# Reading a minibinder interface, swap by swap

The target was the bacterial galactitol-specific phosphotransferase enzyme IIB component, and the binder was an 82-residue miniprotein. Every structure and binding effect described here was computed, not measured.

Target: MKTYKILVSCGSGIATSTVIANRVKKLCEDNEIDVSIKQVKIVEVEKLAPDYDLIVSSTRVPNTVKTPSIFAISYLTGVNQEATDKEVVSKLKHIVEK

Starting design: SEFREIARIMAKTAKRIKKETGGEEDIDEIIDDAIDTMAFYLTAKNDSDVDFDDDERKYFRKLLKKAINMSDEQVEKFIASR

A model of the two together, with the target as the first chain:
């Protein structure tokens, strides 16, 4: 079982990225996917992205980034979280199955 | 109303941040993060830049200082009275 590397970012607030990271961690645990999560500022994402399997962010990730990314503002607002959950699980399972 | 919906989401966001950070963050910072998060949410939803001016931020800070320690039921009643 491989440990998948997930990059979590928000705007400038580290507290908000913790909310996202906690939700992603729980989803992975519930789906038996072994993950390592790193929380970073959005300005660091482009440099770090090549070393990661998935990006989950409350801000838009530049189109130059090839790593799969998910826009996850719903984890902060609570609006439509289920749709984001499905997207995270789907992308992780696709990555696992490769 | 749209205003009440914005206030509701903002209050829930602040409470969620407080809960998930275990109360280690300064409440004023949590409140500002919730206001900023709402601006990001509206920017994405409306596909246009949204930013709150100083008067709007002052109003929302006062509202959130009251709401952040309320139960979810209390928040709903508080916002409905606005």
């Amino acid at each position: 079982m491989k440990t998948y590397k997930i990059l979590v970012s928000c705007g400038s607030g580290i507290a908000t990225s913790t909310v996202i990271a906690n939700r992603v961690k729980k989803l992975c645990e519930d789906n038996e996917i072994d993950v390592s999560i790193k929380q970073v500022k959005i300005v660091e994402v482009e440099k770090l992205a090549p070393d990661y399997d998935l990006i989950v962010s409350s801000t838009r990730v530049p189109n130059t980034v090839k790593t799969p990314s998910i826009f996850a503002i719903s984890y902060l607002t609570g609006v439509n979280q289920e749709a984001t959950d499905k997207e995270v699980v789907s992308k992780l399972k696709h990555i696992v199955e490769k | 109303s749209e205003f009440r919906e914005i206030a509701r989401i903002m209050a829930k966001t602040a409470k969620r941040i407080k809960k998930e950070t275990g109360g280690e963050e300064d409440i004023d910072e949590i409140i500002d993060d919730a206001i900023d998060t709402m601006a990001f949410y509206l920017t994405a939803k409306n596909d246009s830049d949204v930013d709150f001016d100083d008067d709007e931020r002052k109003y929302f800070r006062k509202l959130l200082k009251k709401a952040i320690n309320m139960s979810d039921e209390q928040v709903e009643k508080f916002i409905a009275s606005r």

The binder rested on the target through two helices and the loop between them. From helix 1, I9, T13, R16, I17 and E20 ran across target V79, T77, L76, V19, T16 and N22. Loop residues T21 and E25 met target A15. From helix 2, D33, T37, Y41 and A44 covered target T16, L76, I73, T77, V79 and F71. This design was the first running best.

## 1. R16Y + E20Y + E25I

Binder R16 touched target V19 and L76 and hydrogen-bonded to the L76 backbone. Binder E20 met target V19 and N22, and E25 met target A15. Following these swaps, the target was predicted to be bound far worse than by the running best. The variant could not be placed reliably, so no contacts explained the drop.

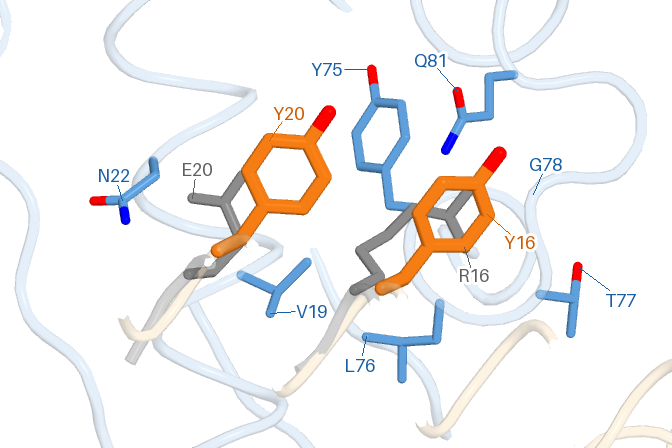
R16Y and E20Y near target V19, N22 and L76, with old side chains gray, new ones orange and target residues blue. Dashes in these pictures mark polar contacts in a single prediction; the text counts only contacts that most of the models share.

## 2. R16Y + D33N + A44L

R16Y was now joined by swaps at binder D33, which touched target T16, and A44, which touched target F71. On this prediction, the trio would make binding much weaker. Its position was again uncertain. Tyrosine lacks arginine's flexible, hydrogen-bonding reach, which may have mattered.

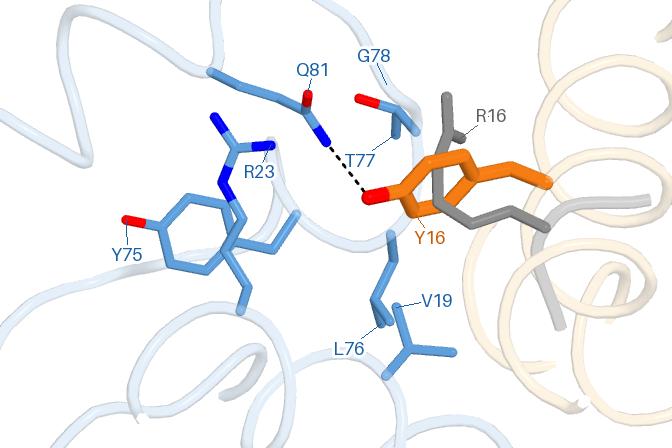
R16Y near target V19, Y75 and L76.

## 3. R16Y + E20D + D33S

Here R16Y accompanied shorter side chains at binder E20, the hydrogen-bond partner of target N22, and D33, beside target T16. The combination was expected to lower affinity sharply. No dependable binding mode emerged. R16Y was common to the variants so far, but had never appeared alone.

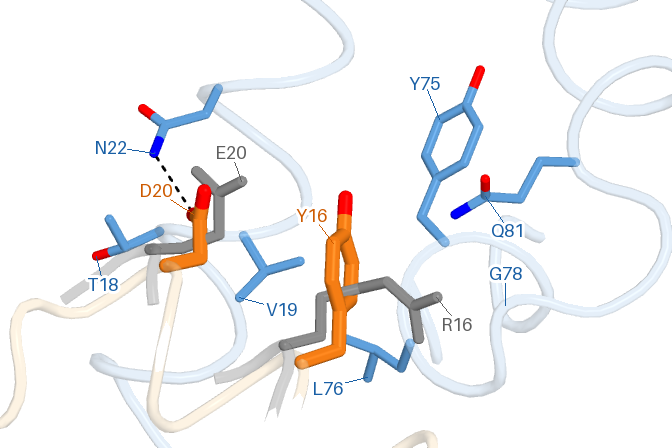
R16Y and E20D near target V19, N22 and L76.

## 4. A44E

Binder A44 offered just a methyl group to target F71. With A44E engineered in, the target was predicted to find the binder an essentially unchanged partner. Glutamate kept the F71 contact and formed a salt bridge with target R60. The cost of shedding water from the charges may have offset that attraction. The swap was not kept.

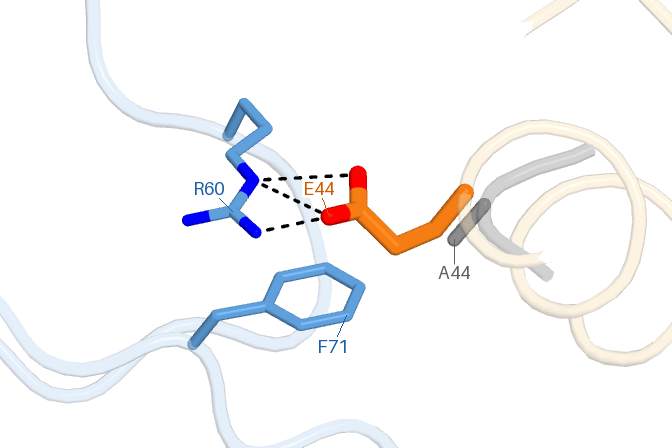
A44E with target R60 and F71.

## 5. R16S + E25Y + T37L

Binder R16 gripped the target's L76 backbone, E25 lay against target A15, and T37 nestled against target I73 and L76. Following these swaps, modelled binding was far worse than with the running best. There was no trustworthy pose to inspect. Serine may have been too short to replace arginine, or the larger newcomers too bulky.

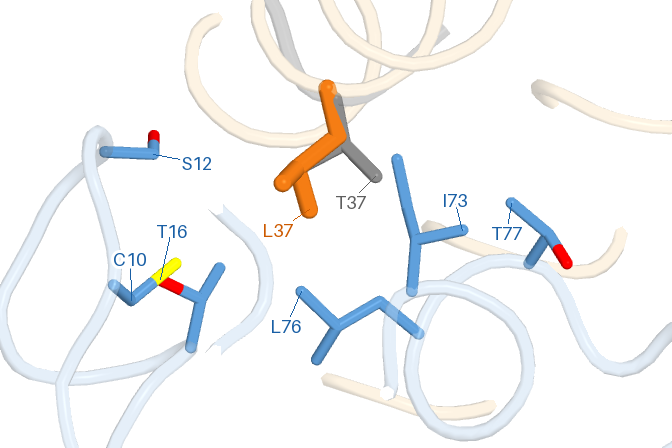
T37L near target T16, I73 and L76.

## 6. R16E + E20L + E25S

Binder R16 and E20 both touched target V19, bonding to target L76 and N22 respectively, while E25 met target A15. On this prediction, replacing them would make binding much weaker. The placement was unreliable. Chemically, glutamate cannot normally donate a hydrogen bond to a backbone carbonyl, and leucine's side chain forms none.

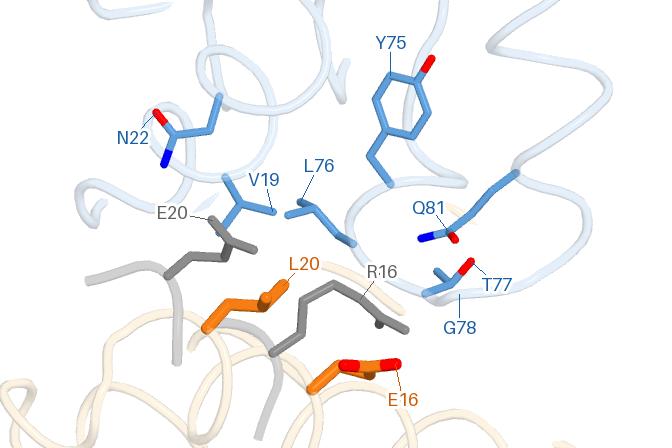
R16E and E20L near target V19, N22 and L76.

## 7. I17V + E25D + Y41E

Binder I17 touched target T16 and V19, E25 touched target A15, and Y41 covered target I73, T77 and V79. These swaps were expected to lower affinity substantially. Without a credible pose the cause stayed open, though replacing an aromatic ring with a charge on a largely nonpolar patch was a plausible one.

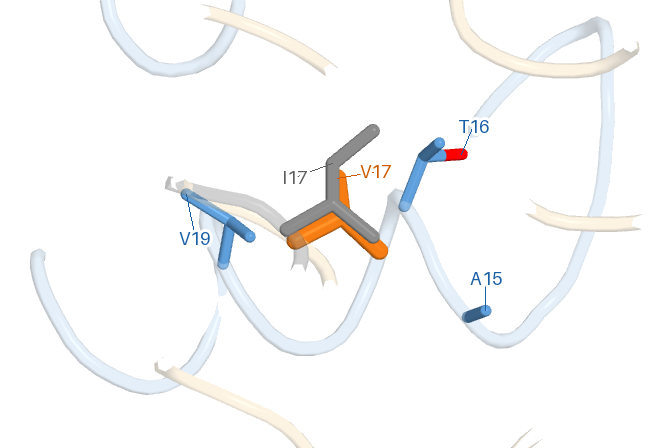
I17V near target A15, T16 and V19.

## 8. T13R + E20L + D33E

Binder T13 sat against target L76 and hydrogen-bonded to its backbone. E20 contacted target V19 and N22, and D33 contacted target T16. With these swaps built in, the target was predicted to find the binder a far looser partner. The arrangement was unresolved; arginine might have crowded the space that threonine filled.

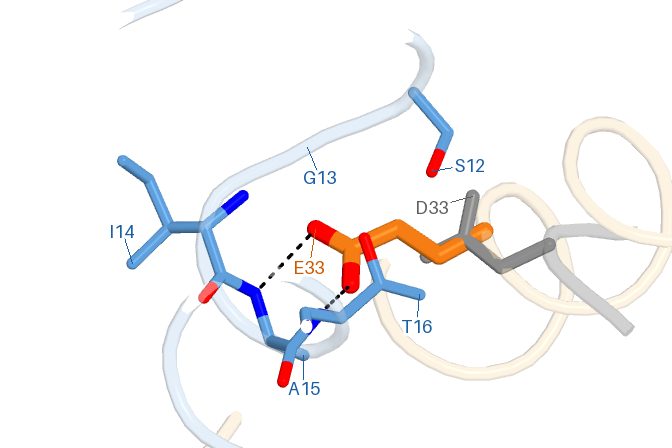
D33E near target S12, A15 and T16.

## 9. R16W + T37K + Y41S

Binder R16, T37 and Y41 together spanned target V19, I73, L76, T77 and V79. Following the swaps, the target was predicted to be bound much worse than by the running best. No convincing docking resulted. A charge beside nonpolar residues, a lost ring or tryptophan's bulk could each have contributed.

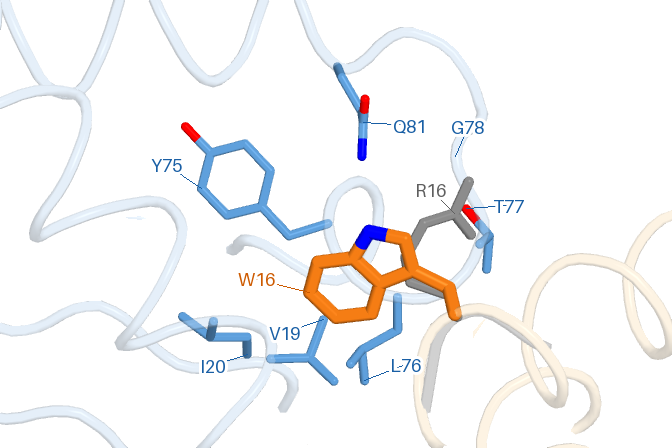
R16W, overlaid on the earlier design's pose, near target V19, Y75 and L76.

## 10. E20Q

Binder E20 leaned on target V19 and hydrogen-bonded to target N22. On this prediction, E20Q would leave binding about the same. Glutamine, similar in length and still polar, preserved both interactions, suggesting that the charge was dispensable in this design. The swap was not carried forward.

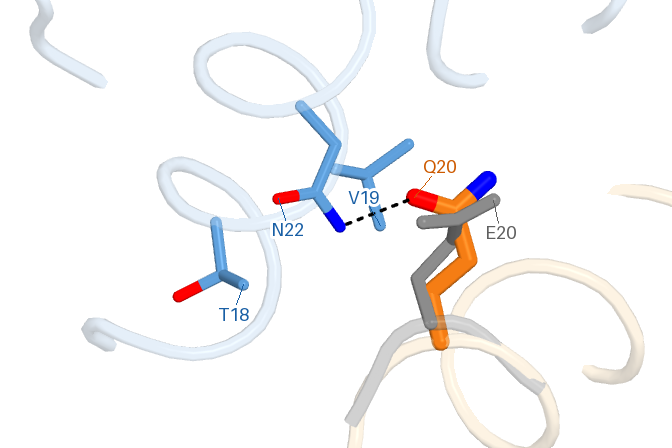
E20Q with target T18, V19 and N22.

## 11. I9Y + T13N + E20M

Along helix 1, binder I9 touched target T77 and V79, T13 bonded to the target's L76 backbone, and E20 bonded to target N22. Swapping all three was expected to lower affinity greatly. The pose was too uncertain to show which change mattered.

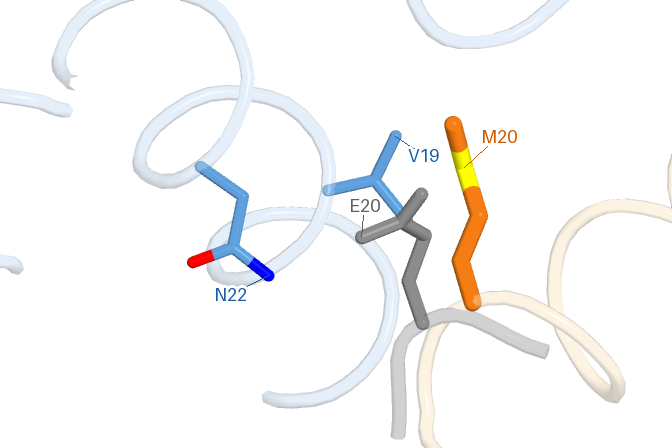
E20M near target V19 and N22.

## 12. K12N

Binder K12, in helix 1, had no consistent contact with the target. With K12N engineered in, the target was predicted to find the binder a tighter partner. Asparagine made no lasting contact either, so the contacts did not explain the gain. This variant became the running best.

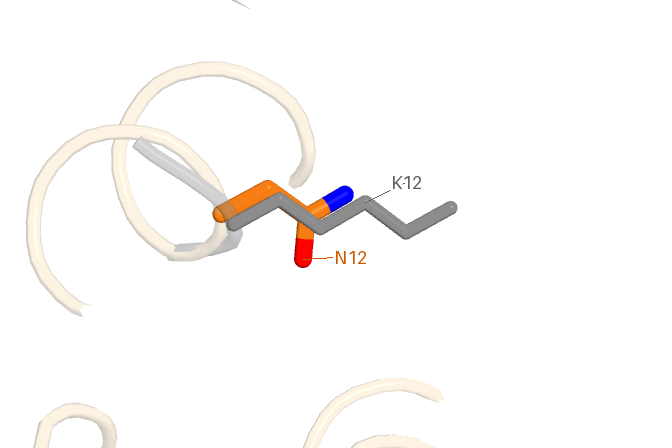
K12N, with no target residue close enough to be drawn.

## 13. T21A + A39E + R82Q

Binder T21 touched target A15, whereas A39 and R82 had no regular partners on the target. Following these swaps, the target was predicted to be bound better than by the running best. Binder A21 met both target A15 and T18, perhaps because a smaller side chain let the loop settle closer. E39 and Q82 still made no steady contact, but could have acted indirectly. All three swaps were kept.

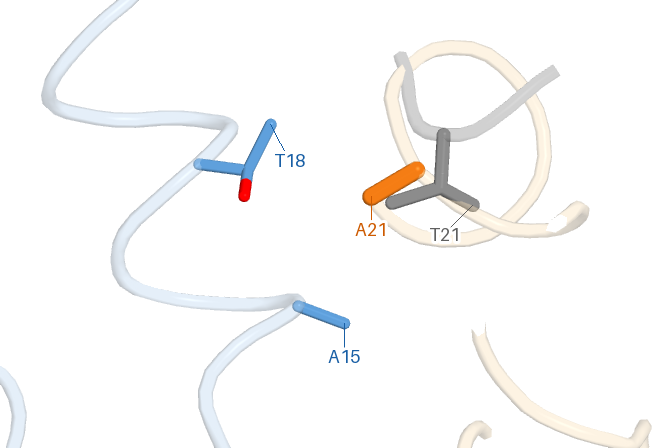
T21A with target A15 and T18.

## 14. Y41F

In the running best, binder Y41 lay against target I73 and T77. On this prediction, Y41F would make binding weaker. Phenylalanine kept those neighbours and reached target V79, but binder A21 lost target T18. Removing the hydroxyl may have shifted the binder, trading contact in one place for another. The swap was set aside.

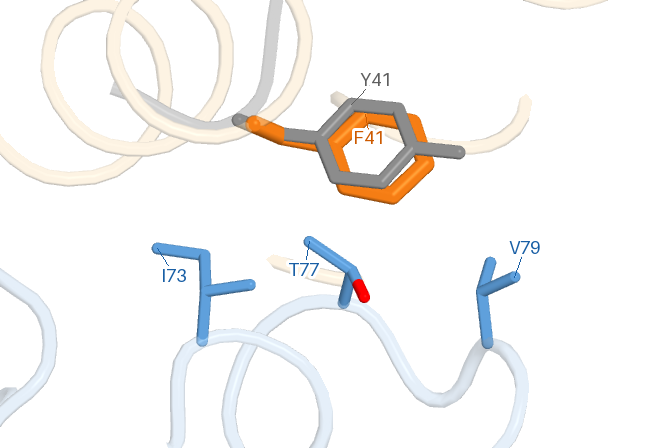
Y41F with target I73, T77 and V79.

## 15. T13V

Binder T13 both touched target L76 and hydrogen-bonded to its backbone. T13V was expected to lower affinity for the target. Valine contacted target L76 and T77, but the hydrogen bond was gone. Because valine is nearly threonine's shape, with a methyl replacing the hydroxyl, that bond was the likely difference. Threonine stayed.

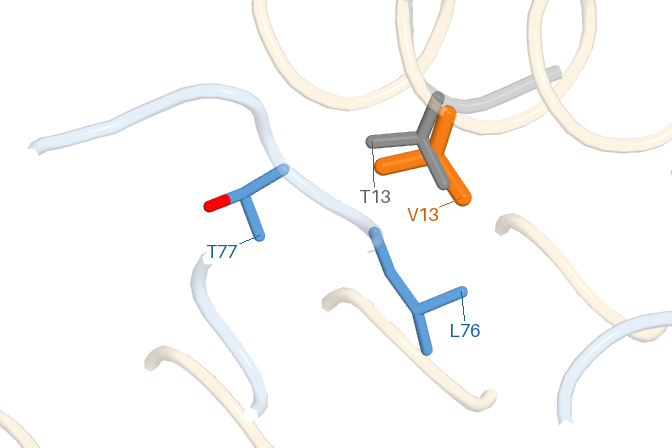
T13V with target L76 and T77.

## 16. E20Q

Binder E20 still met target V19 and N22, now in a design carrying N12, A21, E39 and Q82. With E20Q engineered into this binder, the target was predicted to find it a looser partner. Glutamine retained its own contacts, and binder D33 gained target S12. However, binder R16 lost its bond to the target's L76 backbone, and A21 lost target A15 and T18. The effect of this previously neutral swap apparently depended on its surroundings, and it was dropped.

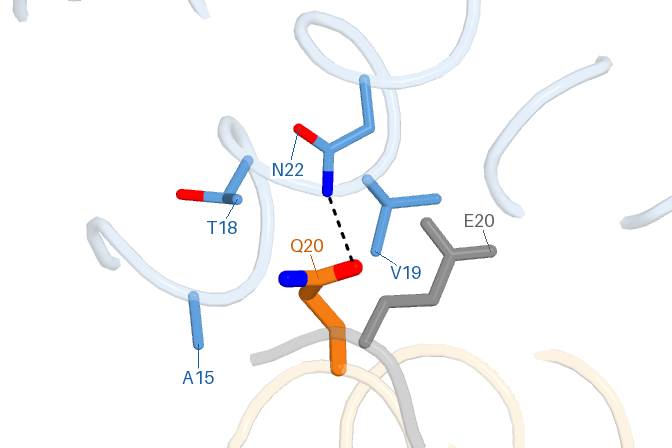
E20Q near target A15, T18, V19 and N22.

## 17. E24L + F40I + Y41F

Binder E24 only grazed target I14 and T18, F40 touched target G11 and T59, and Y41 touched target I73 and T77. Following these swaps, the target was predicted to be bound better than by the running best, and all were kept.

Binder L24 settled against target I14, A15 and T18, I40 turned to target F71 and I73, and F41 added target V79. Binder D33 gained target S12, while E20 lost its bond to target N22. Better matching of nonpolar surfaces probably outweighed that loss. Since Y41F alone had lowered predicted binding, the gain presumably needed one or both of its companions.

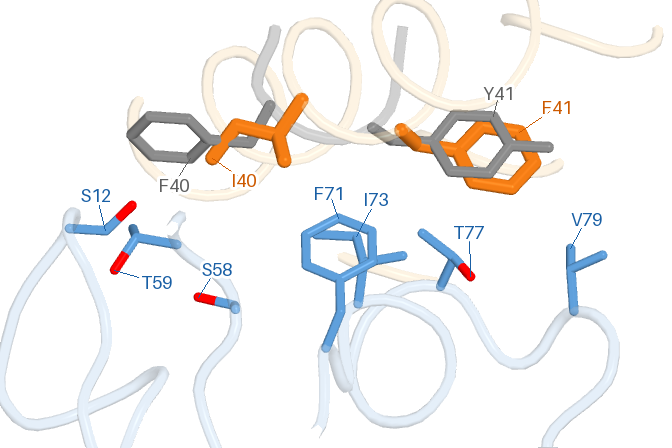
F40I and Y41F near target T59, F71, I73, T77 and V79.

## What this target wants from a binder

The overall best design carried K12N + T21A + E24L + A39E + F40I + Y41F + R82Q. It was predicted to bind far better than the start, with a confidently modelled interface.

Final design: SEFREIARIMANTAKRIKKEAGGLEDIDEIIDDAIDTMEIFLTAKNDSDVDFDDDERKYFRKLLKKAINMSDEQVEKFIASQ

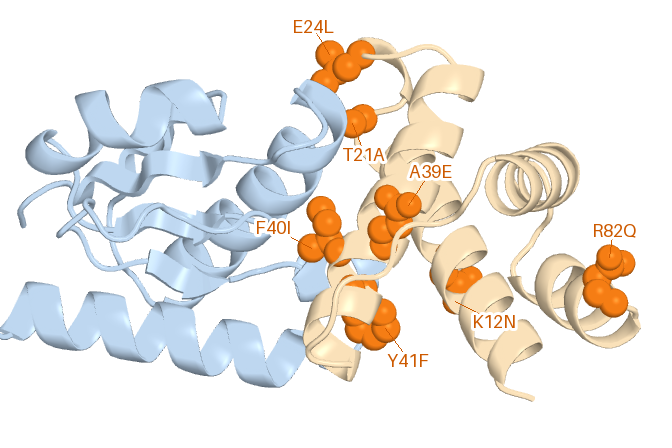
The final complex, with the target pale blue, the binder pale orange and side chains that differ from the start as orange spheres.

The predictions favored hydrogen bonds to the target's backbone, surrounded by nonpolar contact. Binder T13 bonded to target L76, and R16 to target L76 and T77. The case for a small hydroxyl-bearing residue at 13 rested on a single swap; the case for arginine at 16 was less direct, because it was only replaced alongside other residues.

Around them, the favored design covered target F71, I73, L76, T77 and V79 with binder I9, T37, I40, F41 and A44. Binder I17, E20 and D33 met target V19, T16 and S12. In the loop, a small A21 and a nonpolar L24 fitted against target I14, A15 and T18, although neither was tested alone.

The predictions argued against removing the hydroxyl at binder position 13, making Y41F by itself, or neutralizing E20 in the improved design. They also disfavored every combination that replaced R16 or put a charge at 37 or 41, while a salt bridge from position 44 brought no clear benefit.